# Reading a nanobody interface, one change at a time

The target is a LytR/AlgR family response regulator transcription factor from Paenibacillus, possibly just one domain of it. The binder is a nanobody of 115 residues, numbered sequentially rather than by an antibody scheme. Every structure and binding outcome here comes from computation, and none has been measured.

Target sequence: MAICINNPALSKEISNRLRQCCFPNGIQVSITYHNENSLLREMSSGKYDLIFLHVNIPRQQALQIVEKSNVNVIFVCTCLTVSFYSDLGAFDNVIFLKEPSIKDNICVLVNETLRLKSIREREVLLIKNQHGIFKVRLCDILFLENHDKSIHIHTQTEAITSFSTMKEYECKLVNHGFYRCHTSYIVNTNYIASIQANVLSLINNQTIPISRYRKKGLLETYSFHGVM

Starting nanobody: EVQLVESGGGLVQTGDSLRLSCAASGSTFLIIKMAWFRQAPGKQRELVARVKKNGGTYYADFAKVRFTISRDTAKQTVYLQMSSLRPEDTAVYYCAVRLLRVTYWGQGTQVTVSS

Predicted starting complex, target first:
């Protein structure tokens, strides 16, 4: 877990409470302390299960952390401003924890966020190709591409070739927040950073084209499964 | 874990009204969004309407005038009020709930609109 809280007393209270929590399966808490700049540098490493921030963080840095994070972010607050809540409260990976509730609620909240993360990570795709059968977690897939009669399944680190068809993957992934936005592309809407007239951008800055007749379905899928 | 119980589907005539409900139970305190989807035979599943925790709604174009989504936060129940039903509204209607990037789906309820 990462803690990025400028108040040392609050940061210590949170870390002490987290160490007292009963986590299932003998899970032990590893806590790393950050400022905003060190967290932004380190969070792409994928080593955090959960991030704690305080609402006194500069708004633009908070948005960068939330938009680029593949994990849940808990904002600790005394109160919320209307603009802070409207900007960040719309994200699917953001939770607010009021400071008076830390004592009673932090362990239950953290246990539920870890359980939901574990459920998400158990969902896998089996991929057959000339080299064998491969397991890939759905949460690691950014998009699928049809290129030269071959399907390429793109994760953050690699692409895996598949013998299956776009139609087969469209059917397998329809309930998991994936959408066939183009005849040659299926996108994971959880990783969309922006949607424009004819293209979308992913959080890794990859651009994916959108077919005219598929844009309505993309927006509908994104309205429920997307970050906002 | 979350469990979804759908009700209210059935056979109706053109012009009738129908109310679907979906009750969520279990670990529901992290539910961010609730929605209704539909799937007609041979077609892709499509969003009908979605309601956020803050009350914000979204409707597909075909639903904007004739359908209303609402949420009872105390019961963790989502409703779809359907009015002026047409034969093209015939589909399996699915409840969905969104929790921290995890989605739970209902089993679906059949709505059939005869001419």
């Amino acid at each position: 877990m990462a803690i990025c809280i400028n108040n040392p007393a609050l940061s210590k209270e949170i870390s002490n409470r987290l160490r007292q929590c009963c986590f299932p399966n003998g899970i032990q808490v590893s806590i790393t302390y950050h400022n905003e700049n060190s967290l932004l540098r380190e969070m792409s490493s994928g080593k955090y299960d959960l991030i704690f921030l305080h609402v006194n963080i500069p708004r633009q840095q908070a948005l960068q952390i939330v938009e680029k994070s593949n994990v849940n972010v808990i904002f600790v607050c005394t109160c919320l401003t209307v603009s802070f809540y409207s900007d960040l409260g719309a994200f699917d990976n953001v939770i607010f924890l009021k400071e008076p509730s830390i004592k009673d609620n932090i362990c239950v909240l953290v246990n539920e966020t870890l359980r939901l993360k574990s459920i998400r990570e158990r969902e896998v795709l089996l991929i057959k190709n000339q080299h064998g059968i491969f397991k890939v977690r759905l949460c690691d897939i950014l998009f699928l591409e049809n290129h030269d009669k071959s399907i390429h399944i793109h994760t953050q680190t690699e692409a895996i070739t598949s013998f299956s068809t776009m139609k087969e993957y469209e059917c397998k992934l329809v309930n998991h927040g994936f959408y066939r936005c183009h005849t040659s592309y299926i996108v994971n809407t959880n990783y969309i950073a922006s949607i424009q007239a004819n293209v979308l951008s992913l959080i890794n800055n990859q651009t994916i084209p959108i077919s005219r007749y598929r844009k309505k379905g993309l927006l509908e899928t994104y309205s429920f499964h997307g970050v906002m | 874990e979350v469990q979804l119980v759908e009700s209210g589907g059935g056979l109706v005539q053109t012009g009738d009204s129908l109310r679907l409900s979906c009750a969520a139970s279990g670990s529901t305190f992290l539910i961010i969004k609730m929605a209704w989807f539909r799937q007609a035979p041979g077609k892709q599943r499509e969003l009908v309407a979605r309601v956020k925790k803050n009350g914000g709604t979204y409707y597909a174009d075909f639903a904007k005038v004739r359908f209303t989504i609402s949420r009872d936060t105390a019961k963790q129940t989502v409703y779809l009020q359907m009015s002026s039903l047409r034969p093209e509204d015939t589909a399996v209607y699915y409840c969905a709930v969104r929790l921290l990037r995890v989605t739970y789906w209902g089993q679906g309820t059949q709505v059939t609109v005869s001419s």

The starting design sits against the target with its three binding loops (CDRs) and part of its framework. The binder's Lys33, Ala35, Phe37, Arg50, Ala96, Arg98 and Thr103 gather around the target's Phe224, while Lys33 and Arg98 also form salt bridges with the target's Asp92. Nearby, CDR1 and CDR3 lie along the target helix carrying Glu112 and Leu116. Each variant is made from, and compared with, the working design, meaning the best so far.

## Lysine 53 to arginine

Would the nanobody bind better or worse after changing lysine 53 to arginine?

Better, in the prediction. This CDR2 lysine has no lasting contact with the target, whereas arginine hydrogen-bonds to the backbone of the target's Gly89, Phe91 and Val94. Both are positive, so the gain probably comes from arginine's longer reach and its ability to donate several hydrogen bonds at once. Arg53 joins the working design.

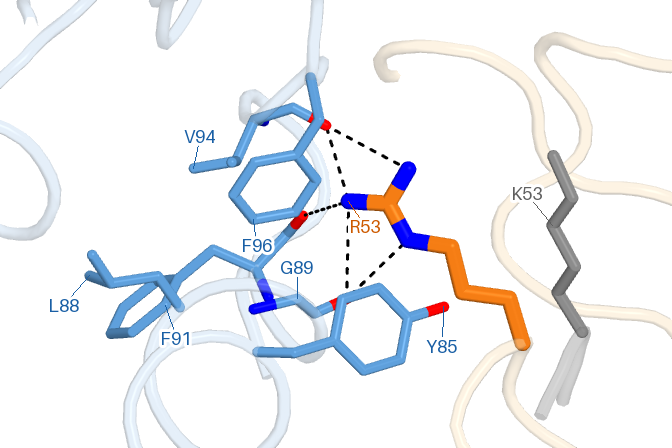
Lysine 53 (gray) to arginine (orange), with target residues in blue, including Gly89, Phe91 and Val94. The close-ups each come from a single predicted structure, whose polar contacts are dashed; the text goes by what most predictions agree on, which may be fewer bonds.

## Valine 102 to arginine

Does changing valine 102 to arginine help or harm predicted binding?

It helps a great deal. In CDR3, valine rests against the target's Leu116, Ile119 and Arg120. Arginine keeps the Leu116 contact and adds a salt bridge to the target's Glu123, which seems to outweigh having the like-charged Arg120 close by. Arg102 is carried forward.

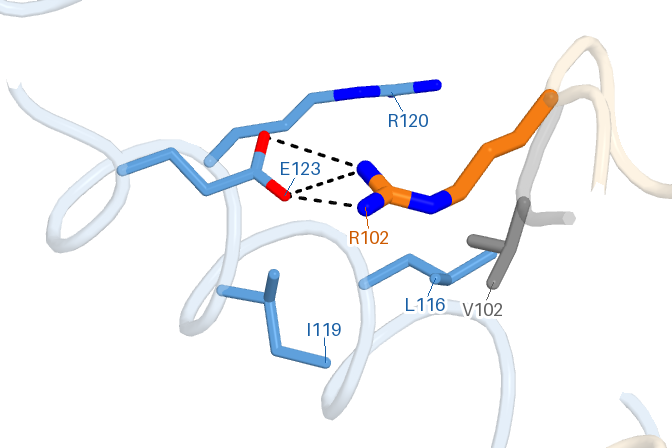
Valine 102 to arginine, beside the target's Leu116, Ile119, Arg120 and Glu123.

## Phenylalanine 29 to tyrosine, arginine 50 to phenylalanine, threonine 103 to valine

Which way does binding move with phenylalanine 29 to tyrosine, arginine 50 to phenylalanine and threonine 103 to valine?

Sharply downward, by prediction. In the working design, Phe29 of CDR1 meets the target's Asn105 and Val108, Arg50 of CDR2 leans on Phe224, and Thr103 of CDR3 touches Phe224 and hydrogen-bonds to His225. Valine lacks the hydroxyl for that bond, but the variant cannot be placed reliably on the target, and no single change can be blamed. All three are dropped.

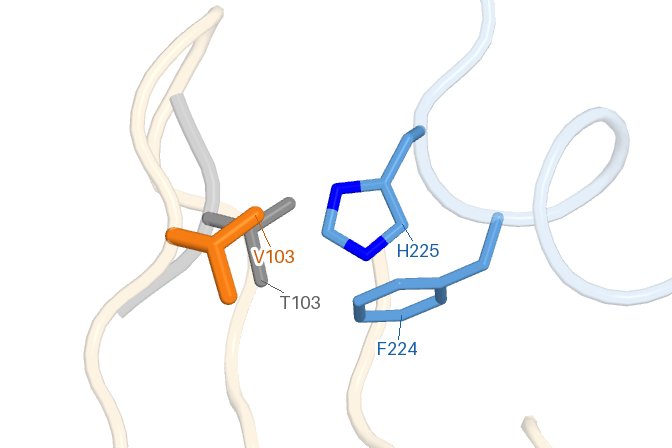
Threonine 103 to valine, with the target's Phe224 and His225.

## Phenylalanine 29 to lysine, arginine 50 to valine

Do phenylalanine 29 to lysine and arginine 50 to valine compromise recognition of the target?

Yes, predicted recognition suffers badly. Val50 still touches the target's Phe224, but Lys29 gives up the phenylalanine's hold on Asn105 and Val108. A flexible, charged chain is plausibly a poor substitute for a ring on this partly nonpolar surface, though the valine may share the blame. Neither change stays.

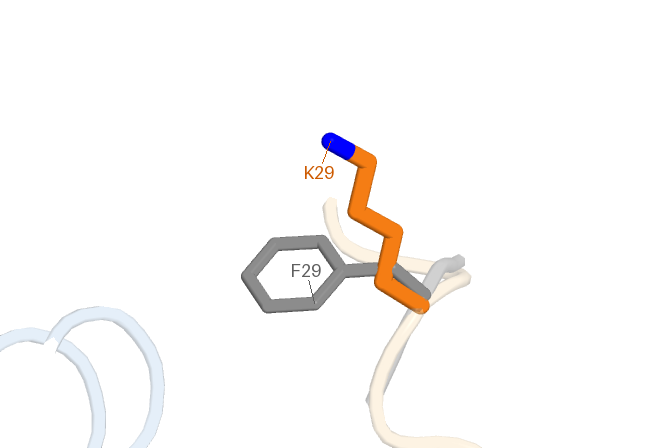
Phenylalanine 29 to lysine, with the old binder laid onto the new pose and no target residue near enough to draw.

## Tyrosine 58 to asparagine

What does tyrosine 58 to asparagine do to complex formation?

Complex formation is predicted to be disfavoured. This CDR2 tyrosine lies against the target's Glu220 and hydrogen-bonds to it. Asparagine can form hydrogen bonds too, but it appears too short to reach and makes no lasting contact. The working design keeps Tyr58.

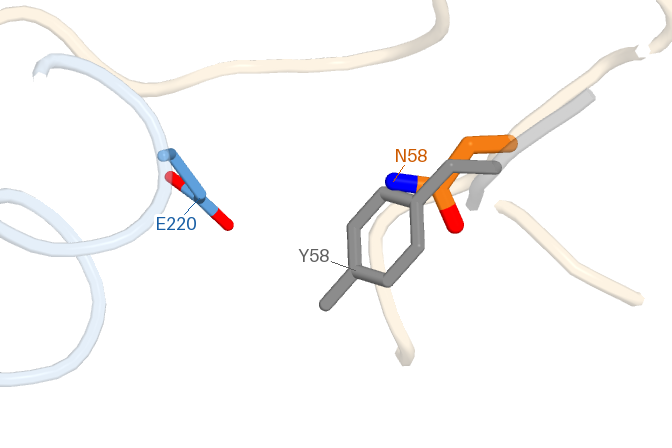
Tyrosine 58 to asparagine, near the target's Glu220.

## Lysine 52 to asparagine, threonine 103 to proline

Would binding be better or worse after lysine 52 to asparagine and threonine 103 to proline?

Better, as modelled. Lys52 in CDR2 only grazes the target's Ala90, and asparagine has no regular partner. Pro103 stays against the target's His225 but loses threonine's hydrogen bond to it and the contact with Phe224. Elsewhere, the binder's Leu30 gains the target's Leu109.

Proline may steady CDR3, but the contacts do not clearly explain the gain or say which change supplies it. Both are kept.

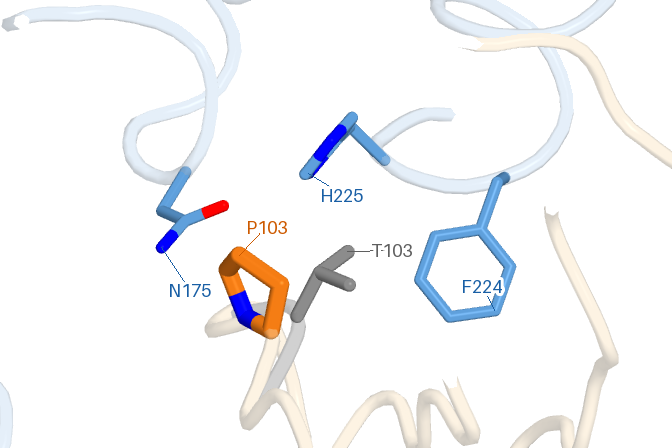
Threonine 103 to proline, among the target's Asn175, Phe224 and His225.

## Arginine 102 to valine

Does returning arginine 102 to valine help or harm?

It harms predicted binding. Valine still touches the target's Leu116, but the Ile119 contact and the salt bridge to Glu123 disappear. With the change now tested in both directions, that charge pair is the likeliest reason for arginine's advantage. Arg102 remains.

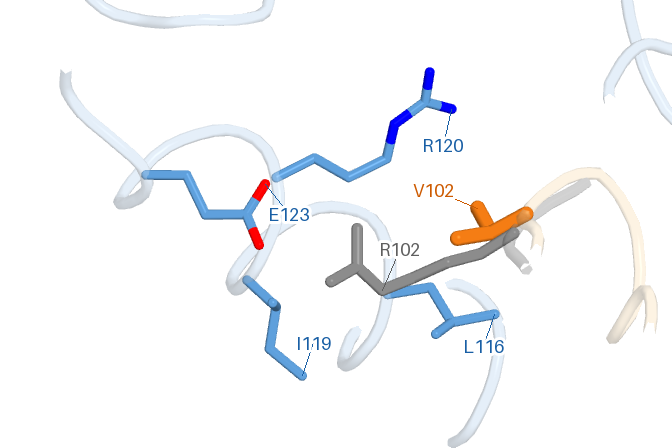
Arginine 102 to valine, beside the target's Leu116, Ile119, Arg120 and Glu123.

## Isoleucine 32 to threonine, arginine 101 to glycine

Which direction does binding take with isoleucine 32 to threonine and arginine 101 to glycine?

Steeply downward, in the model. Ile32 of CDR1 presses against the target's Asp92, which threonine only skims here. Arg101 of CDR3 brushes a broad patch including the target's Asn70, Val71, Asn72 and Asn93, while glycine just grazes Asn72 and Asp92. Light contacts may add up, and glycine may loosen the loop, but this variant cannot separate the two changes. It is set aside.

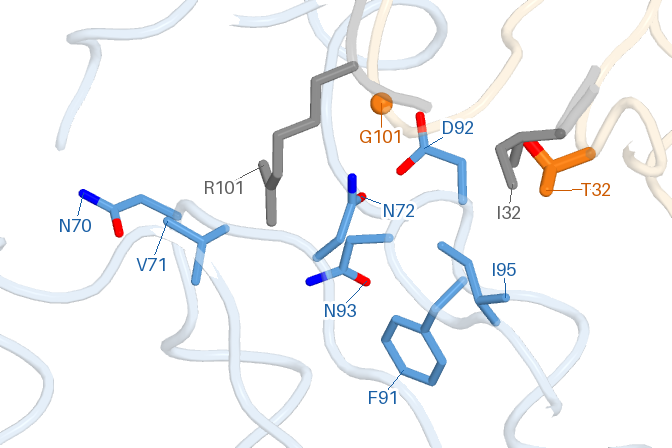
Isoleucine 32 to threonine and arginine 101 to glycine, near the target's Asn70, Asn72, Asp92 and Asn93.

## Leucine 30 to proline

Does leucine 30 to proline compromise recognition?

Yes, severely, according to the prediction. This CDR1 leucine nestles against the target's Ile95, Leu109 and Glu112, and with proline no dependable binding arrangement emerges. Proline shortens the nonpolar side chain and restricts the backbone, either of which could upset the fit. Leu30 stays.

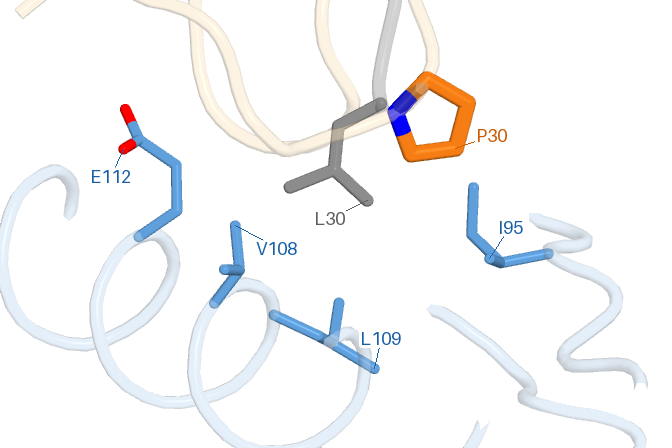
Leucine 30 to proline, with the variant laid onto the earlier design's pose beside the target's Ile95, Val108, Leu109 and Glu112.

## Isoleucine 32 to threonine, glycine 56 to arginine, arginine 101 to glycine

How does complex formation respond to isoleucine 32 to threonine, glycine 56 to arginine and arginine 101 to glycine?

It is predicted to be disfavoured. Thr32 now hydrogen-bonds to the target's Asp92, which isoleucine's side chain cannot do, but Gly101 again surrenders most of arginine's light contacts. The setback is milder than without the CDR2 change at 56, yet neither glycine nor arginine there engages the target, so its role is unclear. The working design is unchanged.

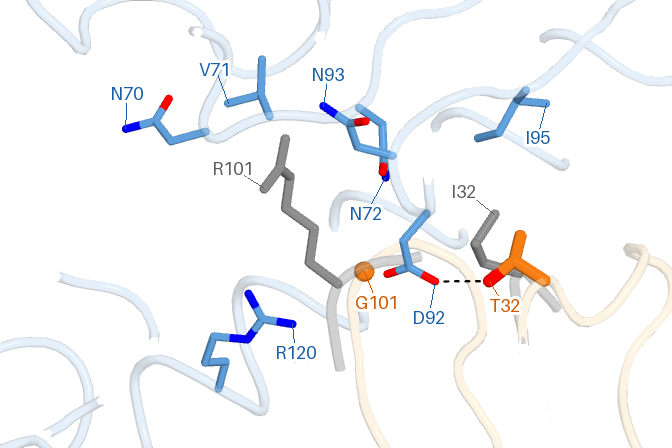
Isoleucine 32 to threonine and arginine 101 to glycine, with target residues including Asn72, Asp92 and Asn93.

## Arginine 53 to tyrosine, arginine 98 to proline

Would the nanobody bind better or worse after arginine 53 to tyrosine and arginine 98 to proline?

Far worse, the model suggests. Arg53 bonds to the backbone of the target's Phe91 and Val94, while Arg98 of CDR3 pairs with Asp92 and lies against Phe224 and His225. The variant finds no convincing position on the target. Tyrosine offers fewer hydrogen-bond donors and proline cannot form a salt bridge, so either could be responsible. Both are discarded.

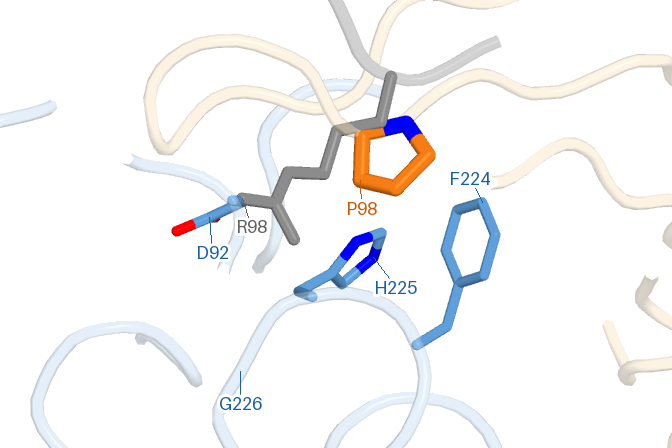
Arginine 98 to proline, with the target's Asp92, Phe224, His225 and Gly226.

## Arginine 98 to lysine

Does arginine 98 to lysine help or harm?

Neither, really: predicted binding is about the same. Lysine preserves the salt bridge to the target's Asp92 and the Phe224 contact, and trades contact with His225 for a hydrogen bond to the backbone of Gly226. A long, positive side chain of either kind seems to serve. The working design retains arginine.

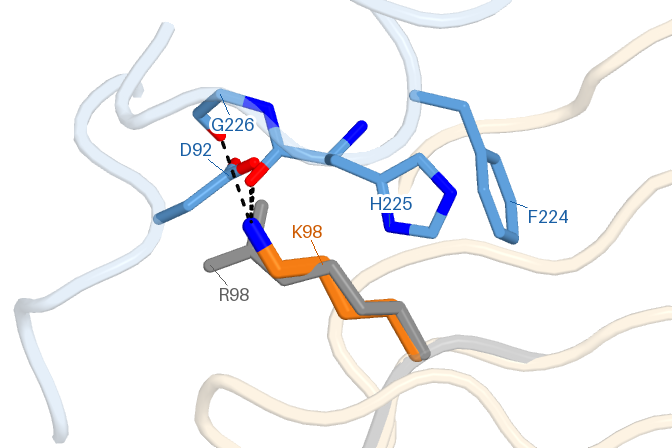
Arginine 98 to lysine, with the target's Asp92, Phe224, His225 and Gly226.

## Isoleucine 32 to threonine, arginine 98 to lysine, leucine 99 to tyrosine

Which way does binding move with isoleucine 32 to threonine, arginine 98 to lysine and leucine 99 to tyrosine?

Upward, by prediction. Thr32 adds a hydrogen bond to the target's Asp92, and Lys98 maintains the salt bridge there. In CDR3, Leu99 simply touches the target's Glu112, whereas tyrosine also hydrogen-bonds to it and reaches Leu116.

Since Lys98 alone is neutral, the gain probably involves Thr32, Tyr99 or both. Threonine's presence here also points toward Gly101 as the trouble in the earlier variants that combine them. All three changes enter the working design.

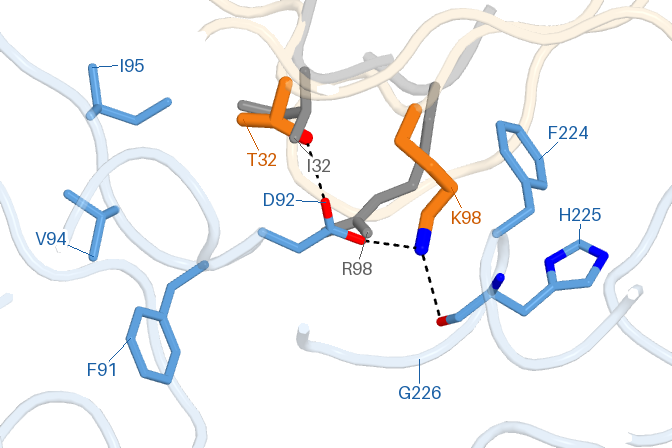
Isoleucine 32 to threonine and arginine 98 to lysine, with target residues including Asp92, Phe224 and His225.

## Phenylalanine 29 to lysine, tyrosine 58 to lysine, arginine 102 to glutamate

Do phenylalanine 29 to lysine, tyrosine 58 to lysine and arginine 102 to glutamate compromise recognition?

Yes, predicted recognition falls sharply. Phe29 lies across the target's Leu97, Asn105 and Val108, but lysine merely brushes Asn105. Lys58 loses tyrosine's contacts with the target's Glu220 and Ser223. Glu102 swaps the salt bridge to Glu123 for one to the target's Arg120. That new pairing does not rescue the variant, though the loss cannot be divided among the changes. None is kept.

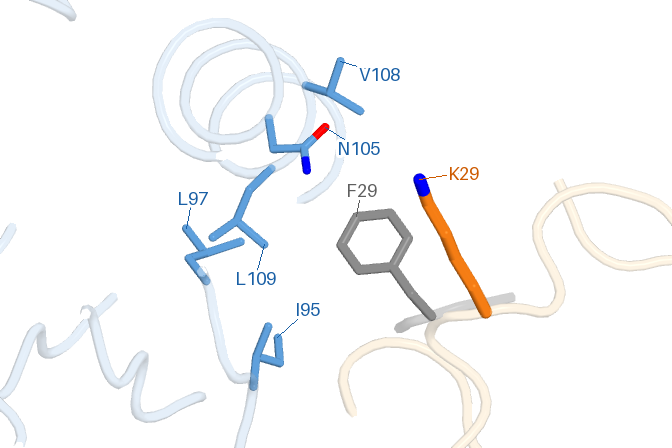
Phenylalanine 29 to lysine, near the target's Leu97, Asn105 and Val108.

## What this target wants from a binder

The best design overall carries Thr32, Asn52, Arg53, Lys98, Tyr99, Arg102 and Pro103. It is predicted to bind far better than the starting nanobody, with a confidently modelled interface.

Its sequence: EVQLVESGGGLVQTGDSLRLSCAASGSTFLITKMAWFRQAPGKQRELVARVNRNGGTYYADFAKVRFTISRDTAKQTVYLQMSSLRPEDTAVYYCAVKYLRRPYWGQGTQVTVSS

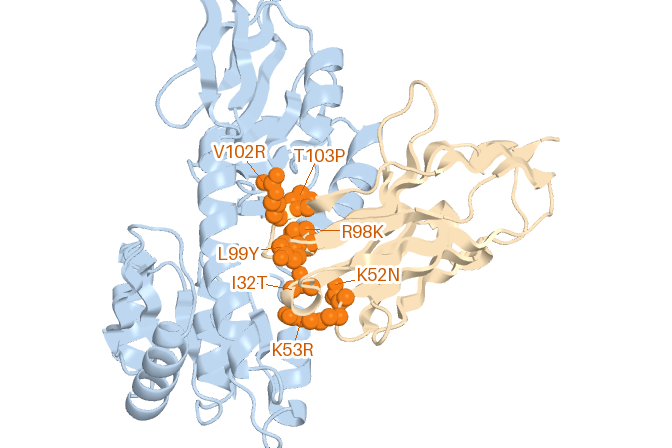
The whole final complex, with the target in pale blue, the binder in pale orange and side chains that differ from the start as orange spheres.

The predictions favor long, positive side chains where the target offers acids or exposed backbone. The clearest cases are Arg102 reaching the target's Glu123 and Arg53 bonding to the backbone from Gly89 to Val94. Either arginine or lysine at binder position 98 joins Lys33 in pairing with the target's Asp92.

They also favor bulky nonpolar contact: Leu30 against the target's Ile95 and, less certainly, Phe29 against Leu97 and Val108. Tyr58 suits the target's Glu220. The binder's Lys33, Ala35, Phe37 and Ala96 surround the target's Phe224 in both the starting and final designs, although no variant tests them. Thr32, Tyr99, Asn52 and Pro103 have support only in combination.

The predictions argue against proline at binder position 30, asparagine at 58 and valine at 102. Lysine at 29, glycine at 101 and proline at 98 are also suspect, though each appears only alongside other changes.